The target is the UPF0102 protein FHR99_001325 from Gammaproteobacteria.

Target sequence: MRRKATAANRTQFGNFVEEQTCRWLTQQGVHILERNFRCRSGEIDIIGRHRGFLVFIEVRFRRSNRYGGAAASVDARKQLKLAKAAQFFLLRHRALQNAACRFDVIAVSGKNVQPGSDQLEFDWHRAAFSLDDISHAF

Starting minibinder sequence: MRFRFDVEDLTPREARETLAIFLRLFDPEDQREILRHVTSEAEIAGFLRIWFAFIGRARRRRR

The predicted pose of the binder on its target:
Amino acid sequence: MRRKATAANRTQFGNFVEEQTCRWLTQQGVHILERNFRCRSGEIDIIGRHRGFLVFIEVRFRRSNRYGGAAASVDARKQLKLAKAAQFFLLRHRALQNAACRFDVIAVSGKNVQPGSDQLEFDWHRAAFSLDDISHAF
Amino acid sequence: MRFRFDVEDLTPREARETLAIFLRLFDPEDQREILRHVTSEAEIAGFLRIWFAFIGRARRRRR
Repeated sequence: MRRKATAANRTQFGNFVEEQTCRWLTQQGVHILERNFRCRSGEIDIIGRHRGFLVFIEVRFRRSNRYGGAAASVDARKQLKLAKAAQFFLLRHRALQNAACRFDVIAVSGKNVQPGSDQLEFDWHRAAFSLDDISHAF
Repeated sequence: MRFRFDVEDLTPREARETLAIFLRLFDPEDQREILRHVTSEAEIAGFLRIWFAFIGRARRRRR
């Protein structure tokens, strides 16, 4: 009888990409504060400080960066979940409640990507989206 | 469509009404958690300022 399969493989790959992204961000001058923040309303992949900003970062992986220039885009529903999660992070971290905040997207791609490979390419979209698209919900 | 108001321009009543609008984006358990932490007028203003900052930044960038 078959068992649930492949979930561990996807988790391993996702963990690899995120770890490499954190290392890359640190090299770019980001101070990582927290990873994989979760609350009931949503989740945030990476939270850090960069150039005076508290930065909430979404990591997106694509097999080819060239096919989807829009690979960095995050739809309005995901944007809302990210904003909700950011609110809860700030609610629970009172020292940061007045910080200037920014949402960034890291589009990660690579040729022949495998665990242990350093062939990942990082495309950093600072201030990549806002909550404008959700204002229609009000 | 106009969420460009500064929080400082809201009366305490308007701030509570605006808070109630944003709370509807959250499920009831999250609403309860927010309301445990956001009780005073200053805390309501702080909550709303975060949302207005996210919304306001996007609109300035576009136009």

Every structure and every statement about binding here comes from computation, not from experiment.

The first variant changed the binder's Arg60 to Pro, at a loop position with no steady target contact. The substitution seemed to leave predicted affinity intact. The proline made no lasting contact either, so there was probably little to gain or lose, and the starting design remained the current lead.

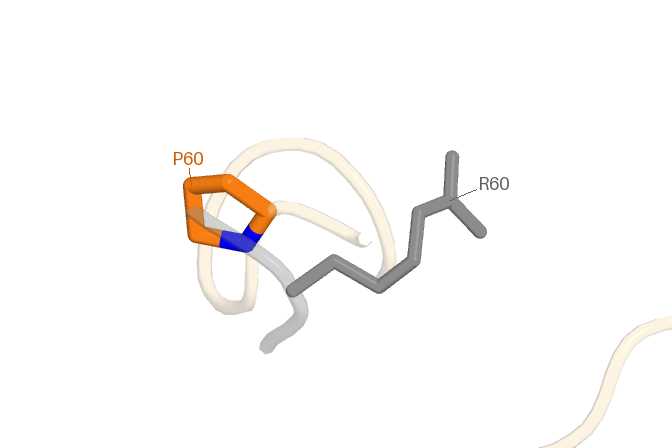
Arg60 to Pro, with the old side chain gray and the new one orange; target residues, blue in these close-ups, are too distant to appear. Throughout, dashed lines are the polar contacts of just the one model drawn; the text goes by what most predictions agree on, which may be fewer bonds.

Next came Phe47 to Asn, Phe54 to Asn and Arg57 to Tyr. The two phenylalanines, in helix 3, had packed on the target's Gln87 and Leu131 respectively, while Arg57 had hydrogen-bonded to the backbone of its Cys101. After these substitutions, the binder showed a predicted loss in affinity. It could no longer be placed reliably on the target. Trading two aromatic rings for small amides plausibly cost hydrophobic packing, though no single substitution could be blamed.

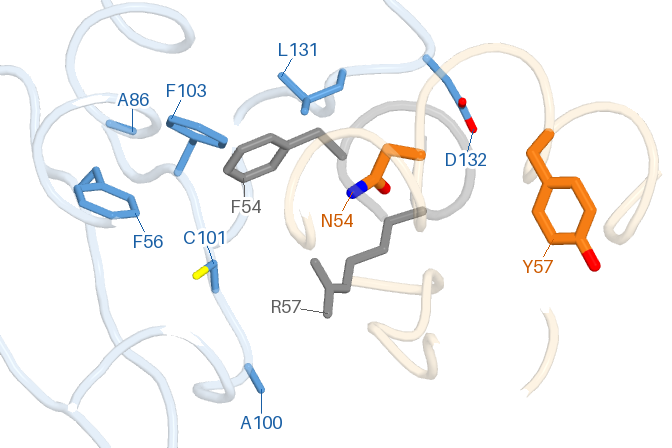
Phe54 to Asn and Arg57 to Tyr, with target residues including Cys101, Phe103 and Leu131.

Ala53 to Lys and Ile55 to Thr altered two helix 3 residues, the first without steady contacts and the second only grazing the target's Leu131. The modelled grip was no tighter or looser than before. Lys53 hydrogen-bonded to the target backbone at Gln97 and Ala99, and Thr55 packed on Leu131. However, the binder shifted and its Asp27 lost a salt bridge to the target's Arg40, so gains and losses may have cancelled.

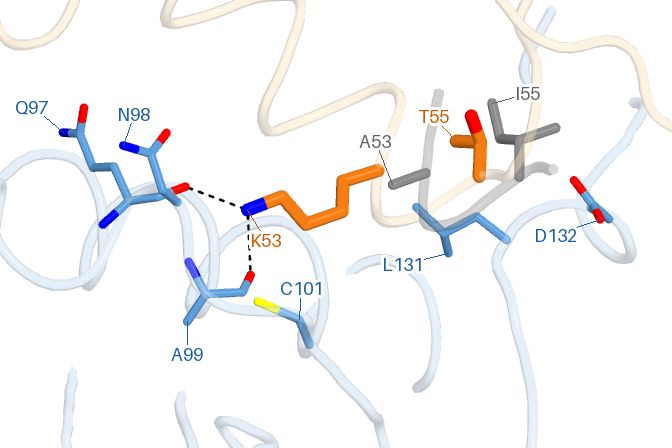
Ala53 to Lys and Ile55 to Thr, with the target's Gln97, Ala99 and Leu131.

Asp27 to Ser was paired with Trp51 to Glu. The loop aspartate had formed that Arg40 salt bridge, and the helix 3 tryptophan had lain against the target's Leu80, Ala83 and Gln87. The pair seemed to diminish predicted affinity greatly, leaving no dependable binding pose. I suspected mainly the glutamate, which put a charge where a large ring had covered mostly nonpolar surface.

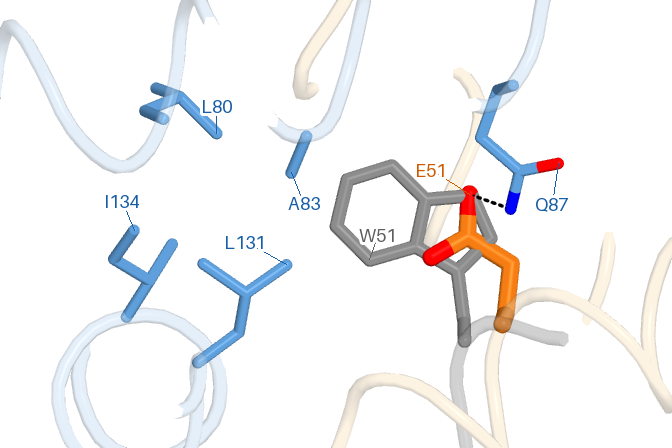
Trp51 to Glu, with target residues including Leu80, Ala83 and Gln87.

Ala58 to Gly removed a loop methyl group that had rested on the target's Ser130. Afterward, the binder showed predicted parity with the current lead. Glycine made no steady contact, which suggested that this small patch of packing mattered little.

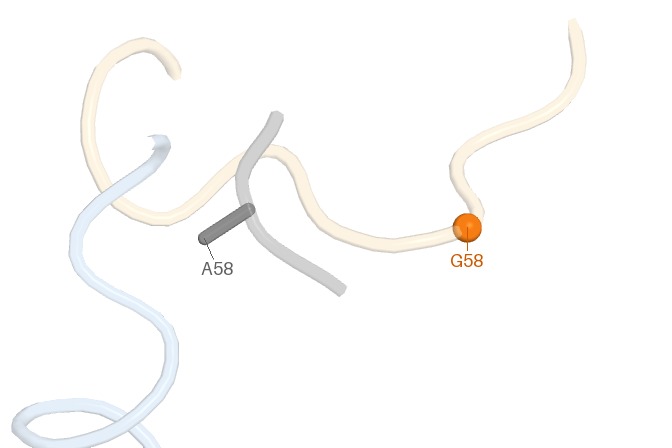
Ala58 to Gly, with the old binder laid onto the new pose and no target residue near enough to draw.

Another variant combined Glu33 to Leu, Phe47 to Tyr and Arg62 to Tyr. Glu33, in helix 2, had packed on the target's Phe88 and paired with its Arg92, Phe47 had contacted its Gln87, and Arg62 had paired with its Asp132. The computed grip was looser than before, and no convincing pose emerged. Removing two salt bridges at once might explain this, but the added hydroxyl at position 47 could also have contributed.

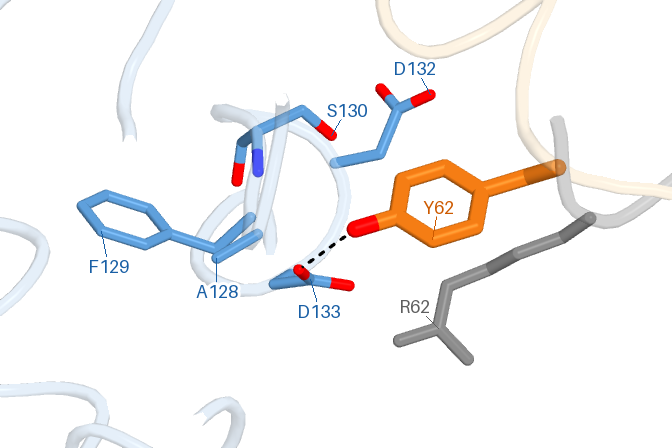
Arg62 to Tyr, with target residues including Ser130, Asp132 and Asp133.

Phe54 to Ile replaced the ring that touched the target's Leu131, while Arg59 to Lys changed a loop residue with no regular partner. Together they seemed to preserve predicted affinity. In a shifted pose, Ile54 settled against the target's Ala83, Ala86, Gln87, Leu90 and Phe103, and Lys59 stayed free. An aliphatic side chain apparently suited this largely hydrophobic patch, but the binder's Asp27 and Asp30 both lost their salt bridges to Arg40, perhaps offsetting any benefit.

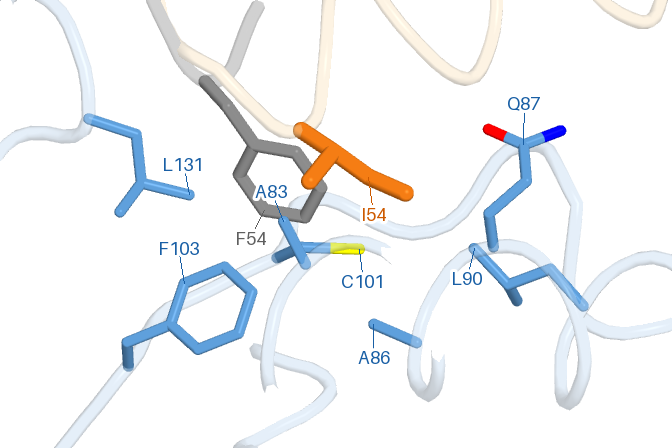
Phe54 to Ile, with target residues including Ala83, Ala86, Gln87, Leu90 and Phe103.

Phe26 to Val was tried alone, in the loop after helix 1, where the ring had packed on the target's Lys84 and Phe88. After this substitution, the binder showed a large predicted loss in affinity. No trustworthy pose remained. Valine was probably too short to span the lysine's hydrocarbon stem and the target's aromatic ring, which marked Phe26 as a likely anchor.

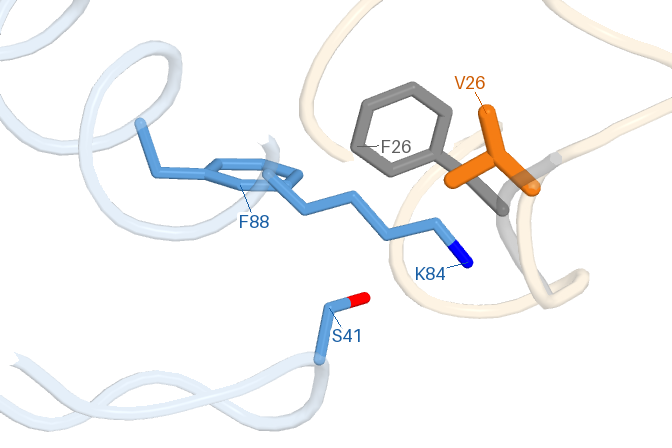
Phe26 to Val, with the target's Ser41, Lys84 and Phe88.

Asp27 to Glu lengthened the acid that paired with the target's Arg40. The predicted grip was essentially unchanged. Glu27 held no steady contact, while elsewhere the binder's His37 and Glu43 made new contacts with the target's Arg94. The original salt bridge looked dispensable, or at least replaceable.

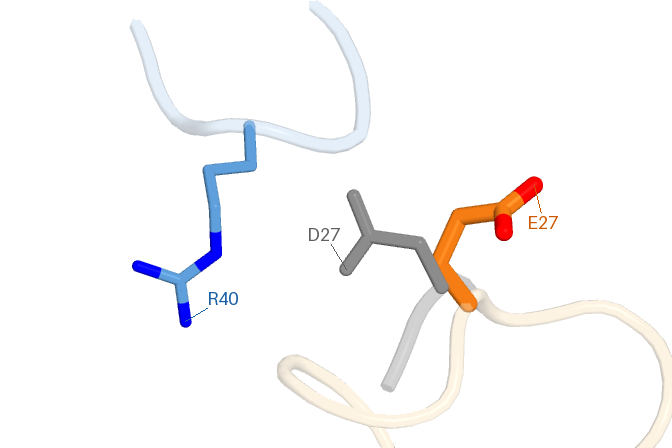
Asp27 to Glu, with the target's Arg40.

Asp27 to Glu was then combined with Arg57 to Gln and Arg62 to Ala. These loop residues had engaged the target's Arg40, Cys101 backbone and Asp132, respectively. The combination seemed to enhance predicted affinity, and it became the current lead. Gln57 packed on the target's Ala127, the other two had no steady partners, and the binder's Glu33 lost its bridge to Arg92. These contacts did not explain the gain. Since Glu27 alone had been neutral, one or both arginine replacements were probably involved, perhaps by reducing positive charge near an arginine-rich target.

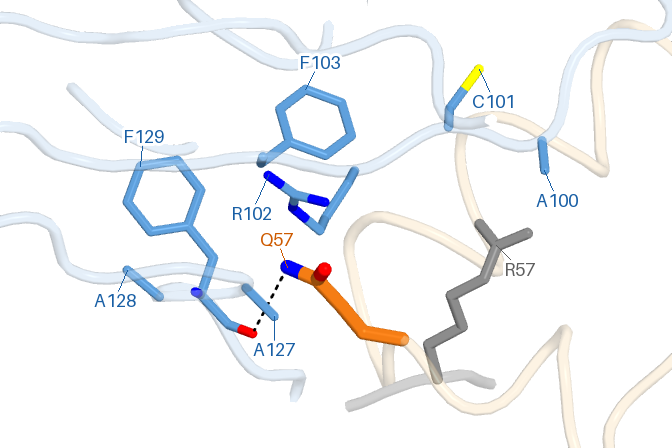
Arg57 to Gln, with target residues including Cys101, Arg102 and Ala127.

His37 to Arg changed a helix 2 residue that had only brushed the target's Leu91 and Arg94. With it, the binder showed a predicted gain in affinity, and this variant became the current lead. Arg37 packed on Leu91, presumably through its long aliphatic stem. The pose also shifted, bringing the binder's Glu27 against the target's Arg40 and Ser41, with a backbone hydrogen bond to the latter. These gains apparently outweighed lost helix 1 packing on the target's Phe138 and a lost bridge from the binder's Asp30 to Arg40.

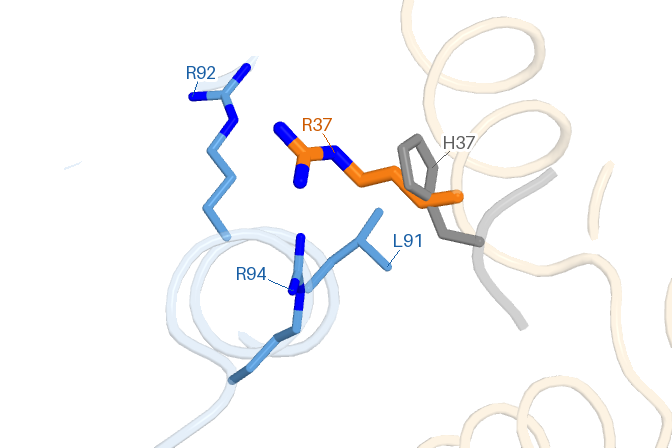
His37 to Arg, with the target's Leu91, Arg92 and Arg94.

Phe26 to Tyr came together with Phe47 to Ala. In the current lead, Phe26 packed on the target's Lys84, Gln87 and Phe88, and Phe47 on Gln87. The modelled grip was far looser than before. Tyr26 kept much of the packing and added hydrogen bonds to Gln87 and the Lys84 backbone, whereas Ala47 merely grazed the target's Leu91. Losing the ring at position 47 was the simpler explanation, although a cost for burying the tyrosine hydroxyl could not be excluded.

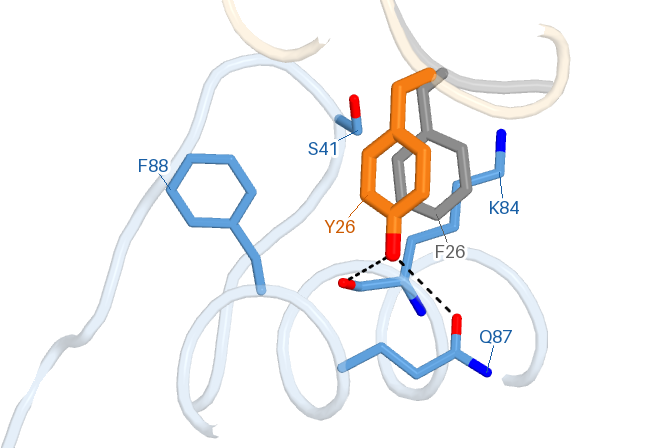
Phe26 to Tyr, with the target's Ser41, Lys84, Gln87 and Phe88.

Glu27 to Met and Phe54 to Asn followed. Glu27 had rested on the target's Arg40 and Ser41, and Phe54 by now occupied a pocket formed by its Phe56, Ala86, Gln87, Leu90, Cys101 and Phe103. The pair seemed to diminish predicted affinity sharply, and the binder found no reliable pose. Both variants carrying Asn54 had now lost their pose, consistent with a polar amide being unwelcome there, though neither tested it alone.

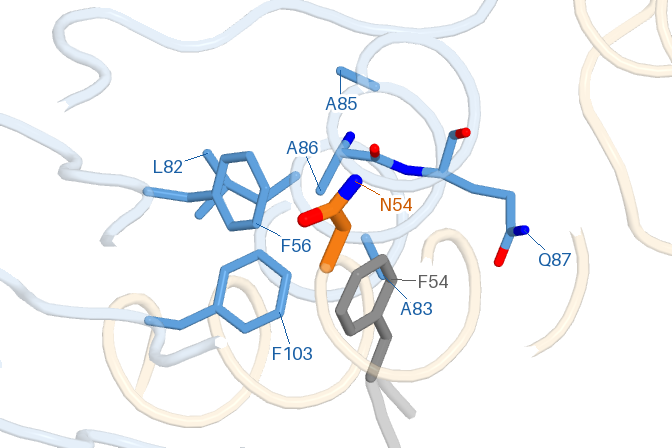
Phe54 to Asn, laid onto the earlier design's pose, with target residues including Phe56, Ala86, Gln87 and Phe103.

Glu33 to Arg reversed the charge of a residue that, in the current lead, lay on the target's Phe88 and again paired with its Arg92. After the substitution, the binder showed a large predicted loss in affinity. Arg33 scarcely reached the target's Arg40 and Phe88, and the binder shifted, pulling its Glu27 off Ser41. Repulsion from the target's arginines was the likely cause, and a need for an acid here would also fit the earlier Leu33 variant.

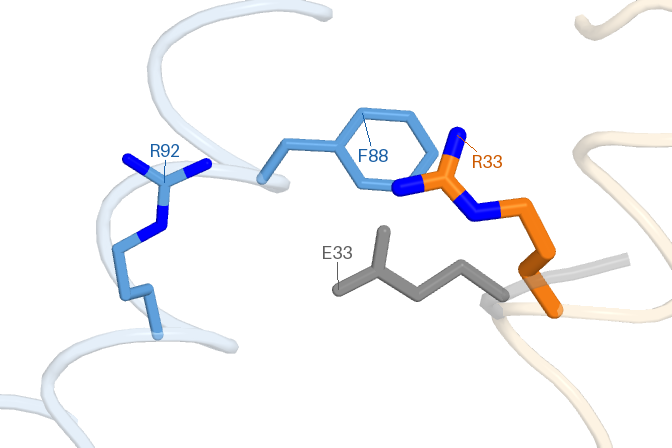
Glu33 to Arg, with the target's Phe88 and Arg92.

Ala53 to Lys returned, this time with Phe54 to Leu. The alanine had no steady contact, while the phenylalanine sat in the pocket around the target's Ala86 and Phe103. The computed grip was tighter than before, making this the current lead. Lys53 again hydrogen-bonded to the target backbone at Gln97 and Ala99, and Leu54 packed on Ala86, Gln87, Cys101 and Phe103. An amine suits exposed carbonyls, and leucine kept the pocket's occupant hydrophobic, but their contributions could not be separated.

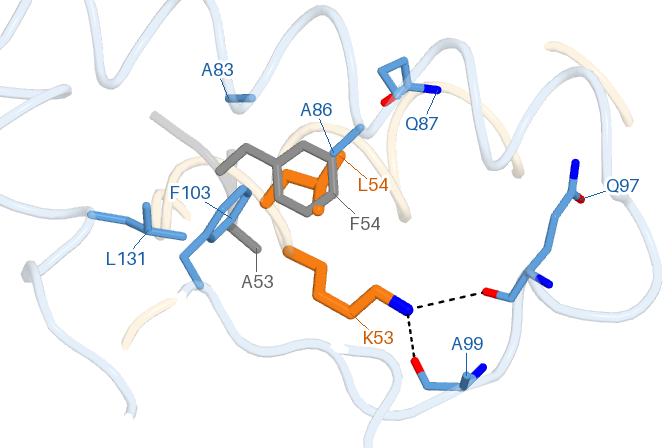
Phe54 to Leu and Ala53 to Lys, with target residues including Ala86, Gln97, Ala99 and Phe103.

Glu29 to Tyr was combined with Trp51 to Tyr. Glu29, in helix 2, had formed a salt bridge with the target's Arg40, and Trp51 had covered its Leu80, Ala83, Lys84 and Gln87. The substitutions seemed to diminish predicted affinity severely. Tyr29 still lay on Arg40 but could not pair with its charge, and Tyr51 only skimmed the target's Gln87 and Ser135. The smaller ring probably could not replace the indole's broad footprint, although the missing bridge may have added to the loss.

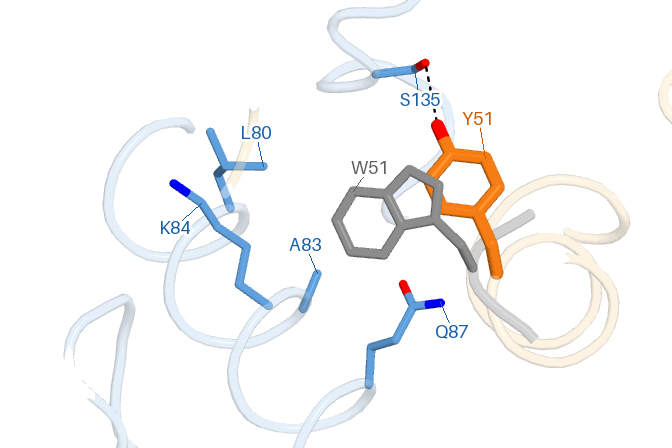
Trp51 to Tyr, with the target's Leu80, Ala83, Lys84, Gln87 and Ser135.

Ala42 to Glu, in helix 3, and Arg60 to Pro, in the terminal loop, involved two residues without steady target contacts. After both, the binder showed predicted parity with the current lead. Neither new side chain engaged the target, which probably explained why they were tolerated.

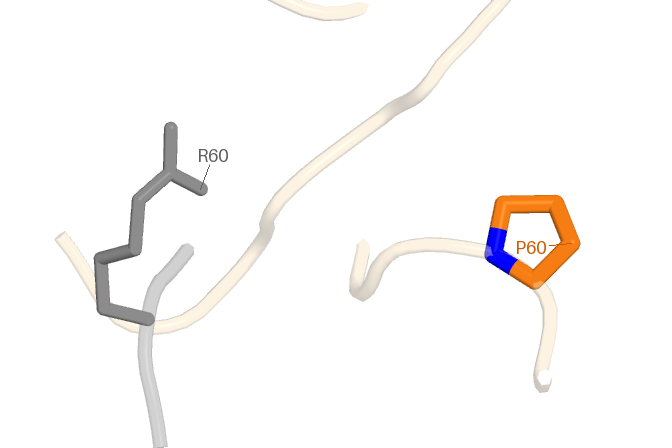
Arg60 to Pro, with the old binder laid onto the new pose and no target residue within drawing range.

Lys53 to Pro removed the side chain that hydrogen-bonded to the target backbone at Gln97 and Ala99. The predicted grip was looser than before. The binder shifted, and Pro53 packed on the target's Leu131 and Asp132 instead. The lost bonds may have mattered, but proline also disrupts helices, so this was not a clean measure of the lysine's worth.

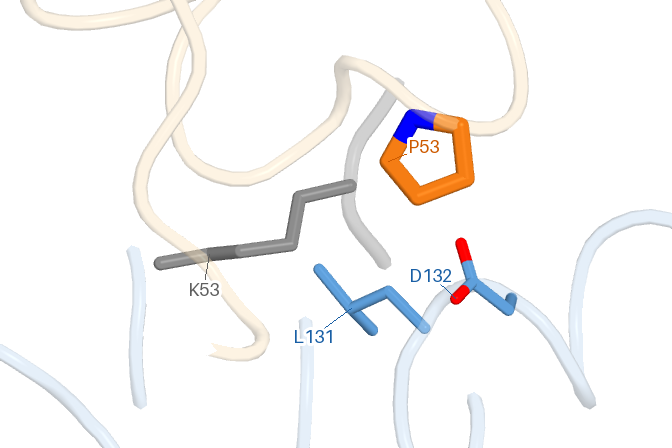
Lys53 to Pro, with the old binder laid onto the new pose and the target's Leu131 and Asp132.

Glu29 to Met, Arg37 to Met and Ile50 to Phe were made together. Glu29 had paired with the target's Arg40, Arg37 had packed on its Leu91 close to the like-charged Arg92, and Ile50, in helix 3, had touched its Gln87, Leu90 and Gln97. The trio seemed to leave predicted affinity intact, so the current lead stood. Met29 stayed on Arg40, Met37 packed on Leu91 and Arg92, and Phe50 reached the pocket at Ala86, Cys101 and Phe103. The added packing may have been offset by the lost salt bridge and by a shift that cost the binder's Phe26 and Glu27 some contacts.

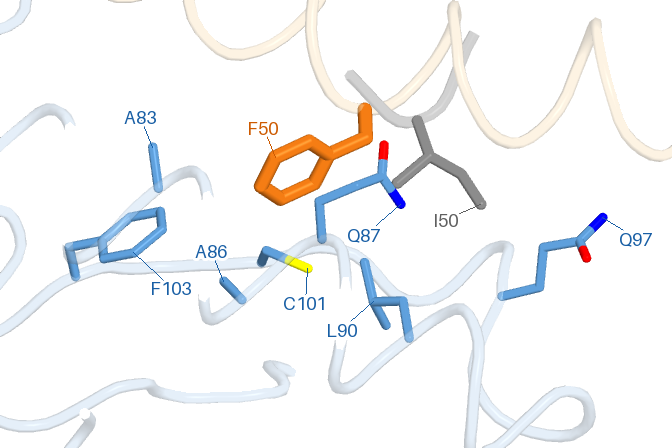
Ile50 to Phe, with target residues including Ala86, Gln87, Leu90, Cys101 and Phe103.

The best design overall carried Asp27 to Glu, His37 to Arg, Ala53 to Lys, Phe54 to Leu, Arg57 to Gln and Arg62 to Ala. It was predicted to bind far better than the starting design, with a confidently modelled interface.

Final sequence: MRFRFDVEDLTPREARETLAIFLRLFEPEDQREILRRVTSEAEIAGFLRIWFKLIGQARRRAR

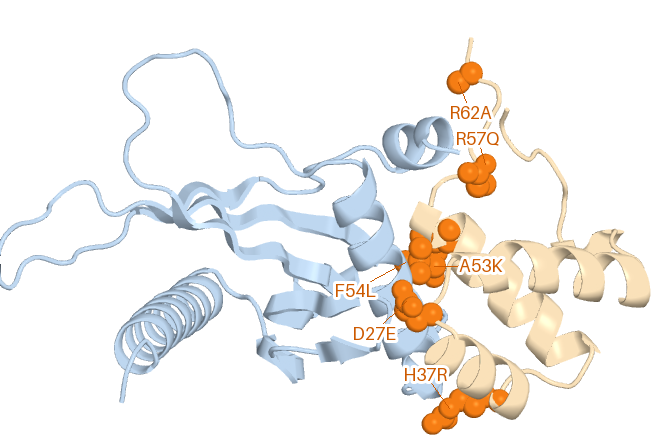
The final complex, with the target pale blue, the binder pale orange and the side chains that differ from the start shown as orange spheres.

The predictions favored broad hydrophobic coverage of the target helix running from Leu80 to Arg92. On the binder, that meant phenylalanine at 26 against Lys84 and Phe88, phenylalanine at 47 and a bulky nonpolar residue at 50 over Gln87, and tryptophan at 51 across Leu80 and Ala83. Position 54 accepted phenylalanine, isoleucine or leucine near the target's Ala86 and Phe103, with leucine in the best design. A long side chain at 37 suited the target's Leu91.

Around this core, the models favored acids facing the target's arginines, most clearly the binder's Glu33 opposite Arg92, with Glu27, Glu29 and Asp30 gathered at Arg40 and Ser41. Lysine at 53 supplied hydrogen bonds to the target backbone at Gln97 and Ala99. The binder's terminal loop was permissive, and its arginines at 57 and 62 were dispensable.

The predictions argued against valine at 26, a positive charge at 33 and proline at 53. On the less direct evidence of combined substitutions, they also disfavored replacing Phe47 or Trp51, or putting a small polar side chain at 54.